A phenylalanine on a strand near the start of the target chain stands out in this binding site, a hydrophobic patch it shares with a neighbouring leucine and the methionines of the final helix. The target is a proteasome assembly chaperone 4 family protein from Phascolarctobacterium, or possibly one domain of it, and the binder is a 113-residue nanobody. All structures and binding outcomes here are computed predictions, not measurements.

Target sequence: MKSFVLASGELPYMISAYIILCGDDMIIVISGGEKEHVGAVALGSPRPSLENSKNISSNASLLCLLGHKDDILAREAALRLSRKYNKNVVVTVGIHIDRATGDDLKEVEKNFHVILNMIEDMMVAI

Starting nanobody: QVQLQESGGGLVQPGGSLRLSCAASGTIFSKSTLGWYRQAPGKERELVASIDKDGNPVYAESVEGRFTISRDNVKNTLYLQMNSLKPEDTAMYYCRDLKDDSWGQGTQVTVSS

Residues are numbered sequentially along each chain, without an antibody scheme. In the starting model, the nanobody's CDR2 lies along the target strand that carries F4, V5 and L6, and reaches M118 and M122 on the helix. Framework residues meet both the strand and the helix's end, where CDR3 also touches the target's V124 and A125. Each round makes replacements in the nanobody and compares the variant with the template, the best design up to that point.

## Round 1: positions 58 and 98

Once V58->I + L98->I is in the sequence, predicted affinity is much higher. In CDR2, V58 rests against the target's F4, L6 and M122. Isoleucine keeps those partners and, with one more carbon, also reaches M118, plausibly filling the space between strand and helix more fully. In CDR3, I98 keeps leucine's contact with the target's A125 but loses V124, so its contacts suggest no obvious benefit. Neither replacement can take sole credit, and both enter the template.

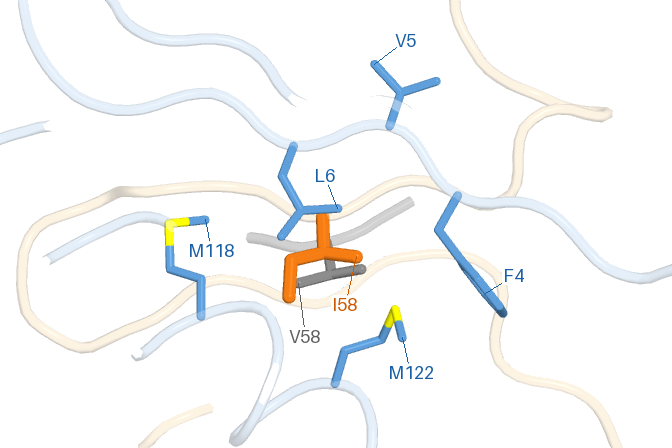
V58->I beside the target's F4, L6, M118 and M122, with the old side chain in gray, the new one in orange and target residues in blue. Throughout, dashed lines are the polar contacts of just the one model drawn; a bond that most other predictions lack is treated as absent in the text.

## Round 2: positions 96 and 98

The variant R96->L + I98->F gives a large loss in predicted affinity. R96, in CDR3, donates a hydrogen bond to the backbone of the target's A125. Leucine cannot do this and finds no stable partner. F98 still touches A125, though its rigid ring may fit poorly at the end of the helix. A hydrogen bond regained between the nanobody's E61 and the target's S3 does not make up the difference, and the template stays.

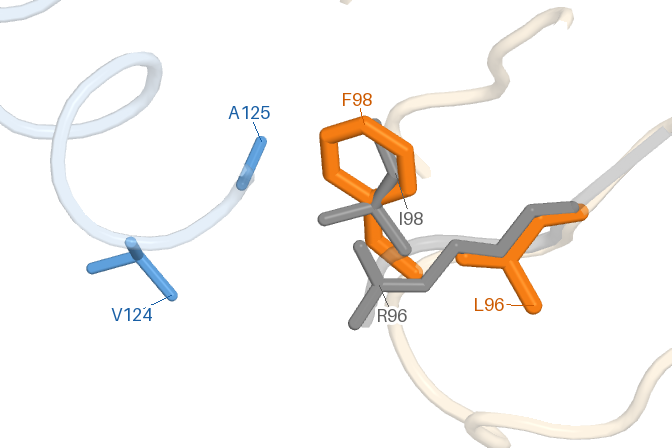
R96->L and I98->F near the target's V124 and A125.

## Round 3: positions 52 and 56

As long as D52->V + N56->V is included, the binder is expected to underperform the template. Both positions lie in CDR2, facing the helix. D52 only grazes the target's M118, whereas V52 sits against D121, giving a charged group a nonpolar neighbour. V56 touches M118 just as asparagine does. Elsewhere, the nanobody's I98 gains the target's V124, but I58 loses F4. The branched side chains may shift CDR2 away from its fit on the strand, and neither is kept.

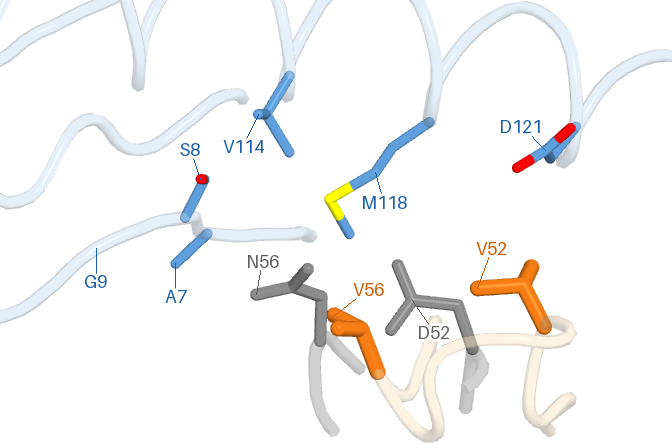
D52->V and N56->V with the target's V114, M118 and D121.

## Round 4: positions 57 and 59

In terms of predicted binding, P57->D + Y59->M leaves the nanobody on par with the template. CDR2 position 57 skims the target's V5, L6, A7 and M118 as either proline or aspartate. Position 59 forms a hydrogen bond with the target's V5 through the two backbones, which probably explains why methionine can stand in for tyrosine. A salt bridge appears between the nanobody's E46 and the target's K2, with no clear overall benefit. The template is unchanged.

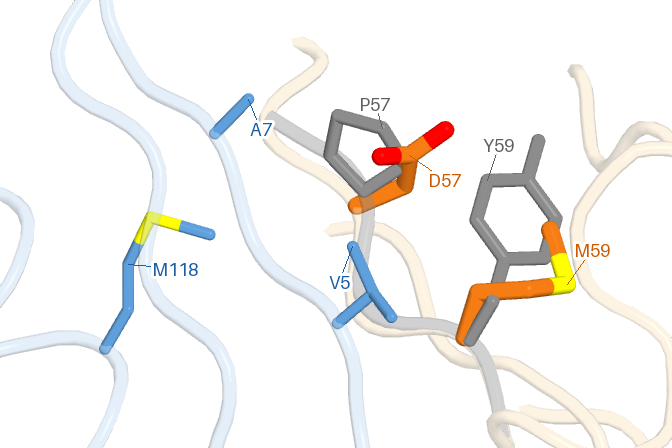
P57->D and Y59->M alongside the target's V5, A7 and M118.

## Round 5: positions 57, 58, 59 and 96

The P57->V + I58->V + Y59->I + R96->M variant's predicted affinity for the target decreases. V57 remains at the fringe of the interface, while I59 preserves the backbone bond to the target's V5 and also leans against that residue. However, V58 no longer reaches the target's M118, and M96 gives up the hydrogen bond to A125. Either loss could contribute, but the four replacements cannot be separated, and all are dropped.

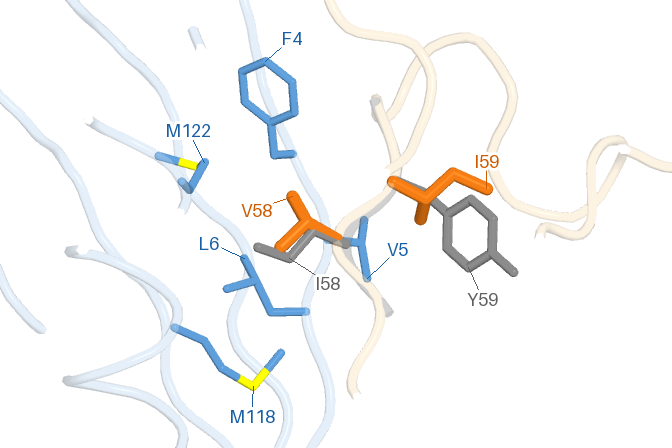
I58->V and Y59->I facing the target's F4, V5, L6, M118 and M122.

## Round 6: positions 96 and 98

With R96->K + I98->Y in the sequence, affinity is predicted to be far lower. The template's R96 and I98 both engage the target's A125, but the variant cannot be placed on the target reliably, so its contacts are unknown. Lysine preserves the positive charge, which is not enough to sustain this combination. As in round 2, an aromatic ring at 98 accompanies a large loss, suggesting limited room there. The template stands.

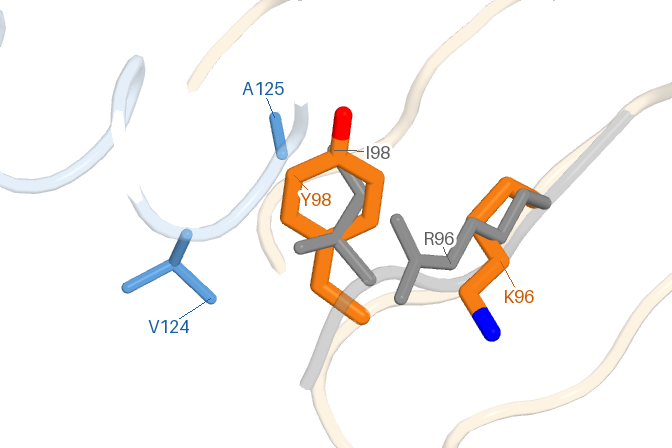
R96->K and I98->Y near the target's V124 and A125, with the variant laid onto the earlier design's pose.

## Round 7: positions 59 and 96

For Y59->F + R96->D, the prediction is roughly equal affinity. F59 retains the backbone bond to the target's V5, so the tyrosine hydroxyl seems unnecessary. D96 reverses the charge and loses the hydrogen bond to A125, while the nanobody's I98 gains contact with the target's D121 and V124, perhaps in compensation. Arginine is therefore not indispensable, and its removal alone is an unlikely explanation for the large losses in rounds 2 and 6. Neither replacement is adopted.

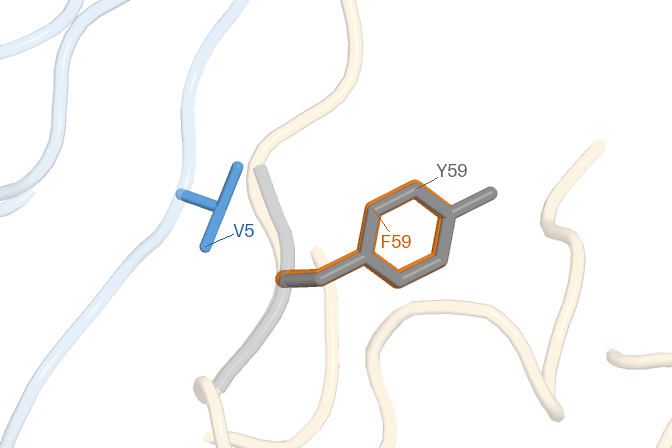
Y59->F next to the target's V5.

## Round 8: positions 28, 54, 58 and 99

Carrying I28->D + D54->Y + I58->V + K99->R, the binder is expected to track the template closely. Positions 28 in CDR1, 54 in CDR2 and 99 in CDR3 have no lasting contact with the target before or after. V58 again lets go of the target's M118 while holding F4, L6 and M122. Unless the other replacements mask a cost, that extra reach matters less than round 1 might suggest. The template keeps I58, and nothing else changes.

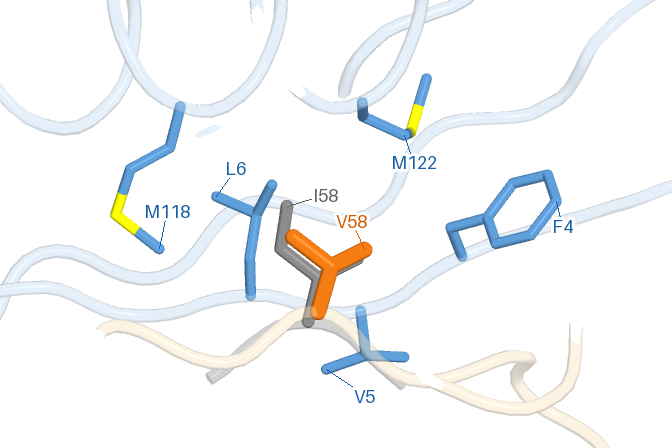
I58->V among the target's F4, L6, M118 and M122.

## Round 9: positions 28, 58, 98 and 101

In predicted binding to the target, I28->D + I58->V + I98->L + D101->N makes the nanobody far inferior to the template. Position 28 and CDR3 position 101 stay out of contact. V58 loses the target's M118, and L98 touches V124 as well as A125.

Because round 8 tolerates D28 and V58, suspicion falls on L98 or N101. Together with round 1, this hints that isoleucine suits position 98 better than leucine, possibly because branching near the backbone shapes CDR3 differently. The contacts themselves do not explain it. The variant is set aside.

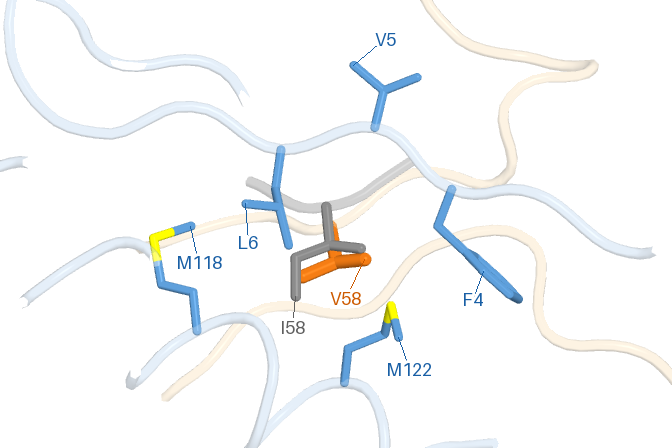
I58->V shown with the target's F4, V5, L6, M118 and M122.

## Round 10: positions 52, 56, 57 and 98

The computed affinity of the D52->G + N56->R + P57->V + I98->A variant falls below the template's. The long R56 side chain keeps the target's M118 and extends to V114, while V57 only brushes L6 and M118. G52 loses its faint contact with the helix, and A98 is apparently too short to reach A125. The lost packing at 98, or a more flexible CDR2 with glycine added and proline removed, may outweigh arginine's reach. None of the four is retained.

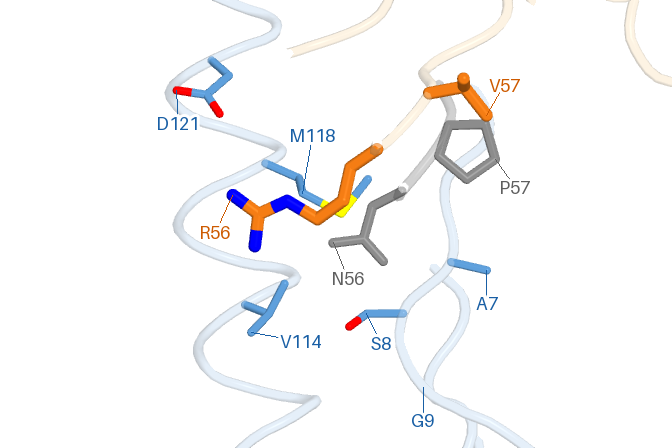
N56->R and P57->V near the target's A7, V114, M118 and D121.

## Round 11: positions 31, 34, 52 and 100

Once K31->L + L34->F + D52->N + D100->T is in place, predicted affinity is higher. Positions 31 and 34 in CDR1 and 100 in CDR3 make no sustained contact with the target in either form, so any effect is presumably indirect. Position 52 trades a light touch on the target's M118 for one on D121.

In the starting model, D52 lies close to the like charge of D121, and asparagine would remove that repulsion while staying polar and similar in size. Neutrality alone seems insufficient, since the V52 and G52 variants both fare worse. No variant isolates N52, and all four replacements enter the template together.

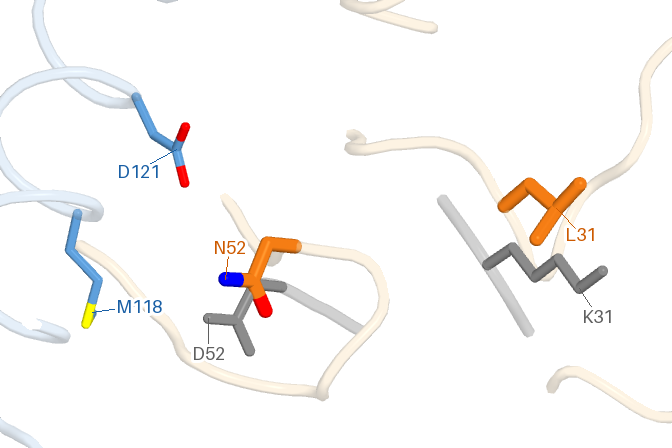
K31->L and D52->N, with the target's M118 and D121.

## Round 12: positions 54 and 56

The variant D54->Y + N56->Q comes out at about the same predicted affinity as the new template. Position 54 stays clear of the target even with a large ring. Glutamine keeps asparagine's amide and its contact with the target's M118, and the extra carbon finds no further partner. The template remains as it is.

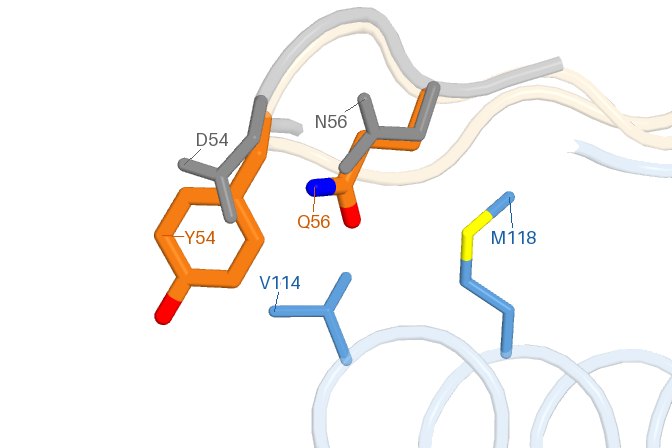
D54->Y and N56->Q, with the target's V114 and M118.

## Round 13: positions 33 and 54

As long as T33->S + D54->Y is present, the binder is predicted to perform much like the template. Neither CDR1 position 33 nor position 54 engages the target, before or after. In this model, the nanobody's N52 forms a hydrogen bond with the target's D121, and I58 also touches D121. That supports an amide as a compatible neighbour for the acid, although the added contacts bring no evident gain. Both replacements are left out.

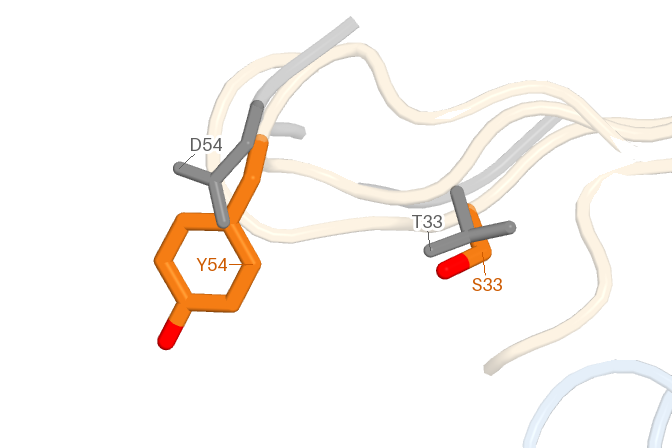
T33->S and D54->Y, with no target residue close enough to be drawn.

## Round 14: positions 57, 58, 96 and 98

For binding the target, P57->V + I58->Y + R96->I + I98->W is predicted to leave the nanobody far behind the template. No trustworthy complex emerges, so new contacts cannot be read. In the template, I58 nestles among the target's F4, L6, M118 and M122, while I98 meets A125. Large rings could crowd both places, though the changes at peripheral P57 and hydrogen-bonding R96 may also matter. The template is retained.

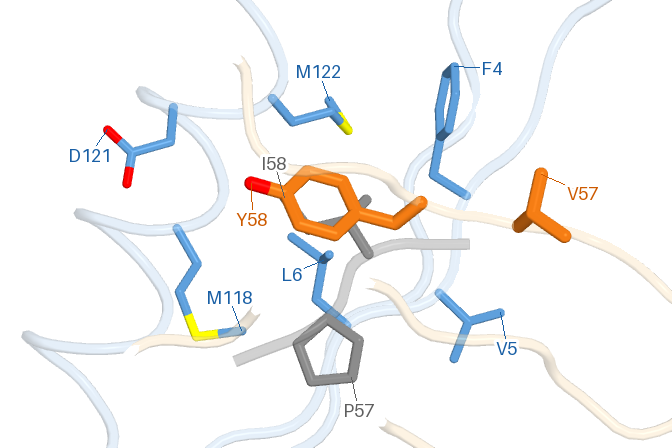
P57->V and I58->Y with the target's F4, L6, M118, D121 and M122.

## Round 15: positions 52 and 58

The N52->G + I58->L variant's modelled affinity decreases. Glycine gives up the slight contact with the target's D121 and may loosen CDR2. Leucine has isoleucine's volume but branches farther from the backbone, and it keeps F4, L6 and M122 while missing M118. Valine misses M118 too, without apparent cost in round 8, so leucine's shape or the glycine is a likelier cause than that lost contact. N52 and I58 stay.

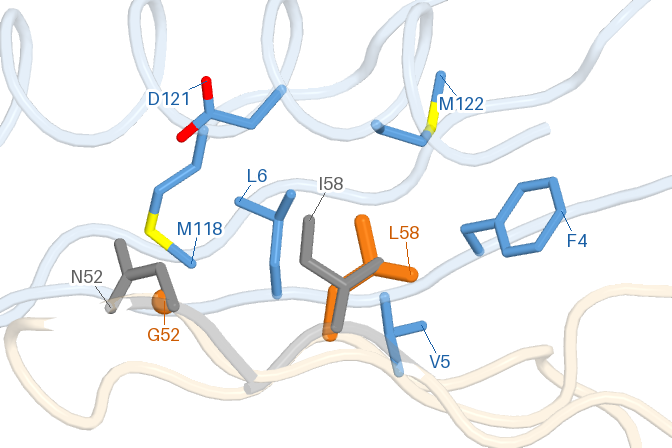
N52->G and I58->L beside the target's F4, L6, M118, D121 and M122.

## Round 16: positions 56 and 99

Once N56->Q + K99->R is introduced, predicted affinity is essentially unchanged. Q56 rests against the target's M118 as N56 does, and position 99 remains out of contact with either basic side chain. Both replacements conserve the local chemistry, and neither is carried forward.

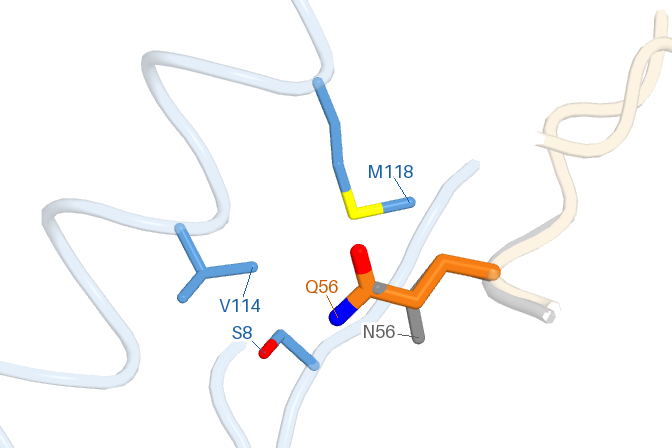
N56->Q near the target's S8, V114 and M118.

## The final design and its site

The best design overall is the template from round 11, which carries K31->L + L34->F + D52->N + V58->I + L98->I + D100->T. It is predicted to bind far better than the starting nanobody, and its interface is modelled with confidence.

Final nanobody: QVQLQESGGGLVQPGGSLRLSCAASGTIFSLSTFGWYRQAPGKERELVASINKDGNPIYAESVEGRFTISRDNVKNTLYLQMNSLKPEDTAMYYCRDIKTDSWGQGTQVTVSS

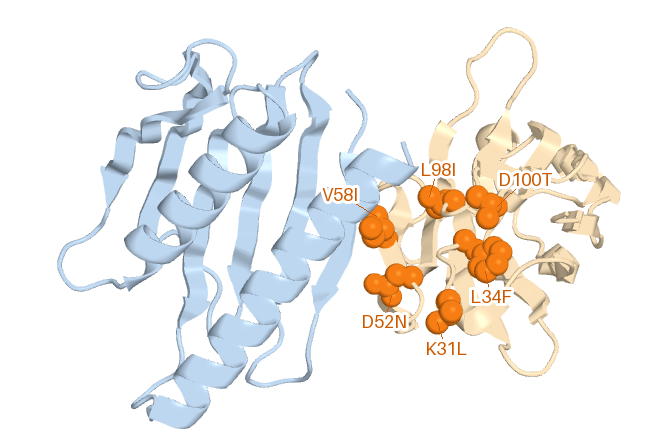
The final complex, with the target in pale blue, the nanobody in pale orange and side chains that differ from the start as orange spheres.

The predictions favor compact, branched hydrophobic side chains at two nanobody positions. Isoleucine at 58 spans the target's F4, L6, M118 and M122, with valine tolerated in one combination. Isoleucine at 98 sits against the target's A125, and every variant that replaces it fares worse, although always alongside other changes.

Much of the remaining interface comes from framework residues that no round alters. The nanobody's Y37 hydrogen-bonds to the backbone of the target's A125, L47 covers F4, A125 and I126, and A60 touches F4. Its E61 bonds with the backbone of S3 and lies against Y18, while E64 meets V5. Position 59 contributes a backbone bond to the target's V5 and accepts several side chains. R96 bonds to the target's A125 but can be spared in at least one setting.

Along the helix, the predictions favor neutral amides: asparagine at 52 near the target's D121, and asparagine or glutamine at 56 against M118. They argue against glycine or valine at 52 and, most strongly, against combinations that put an aromatic ring at 58 or 98.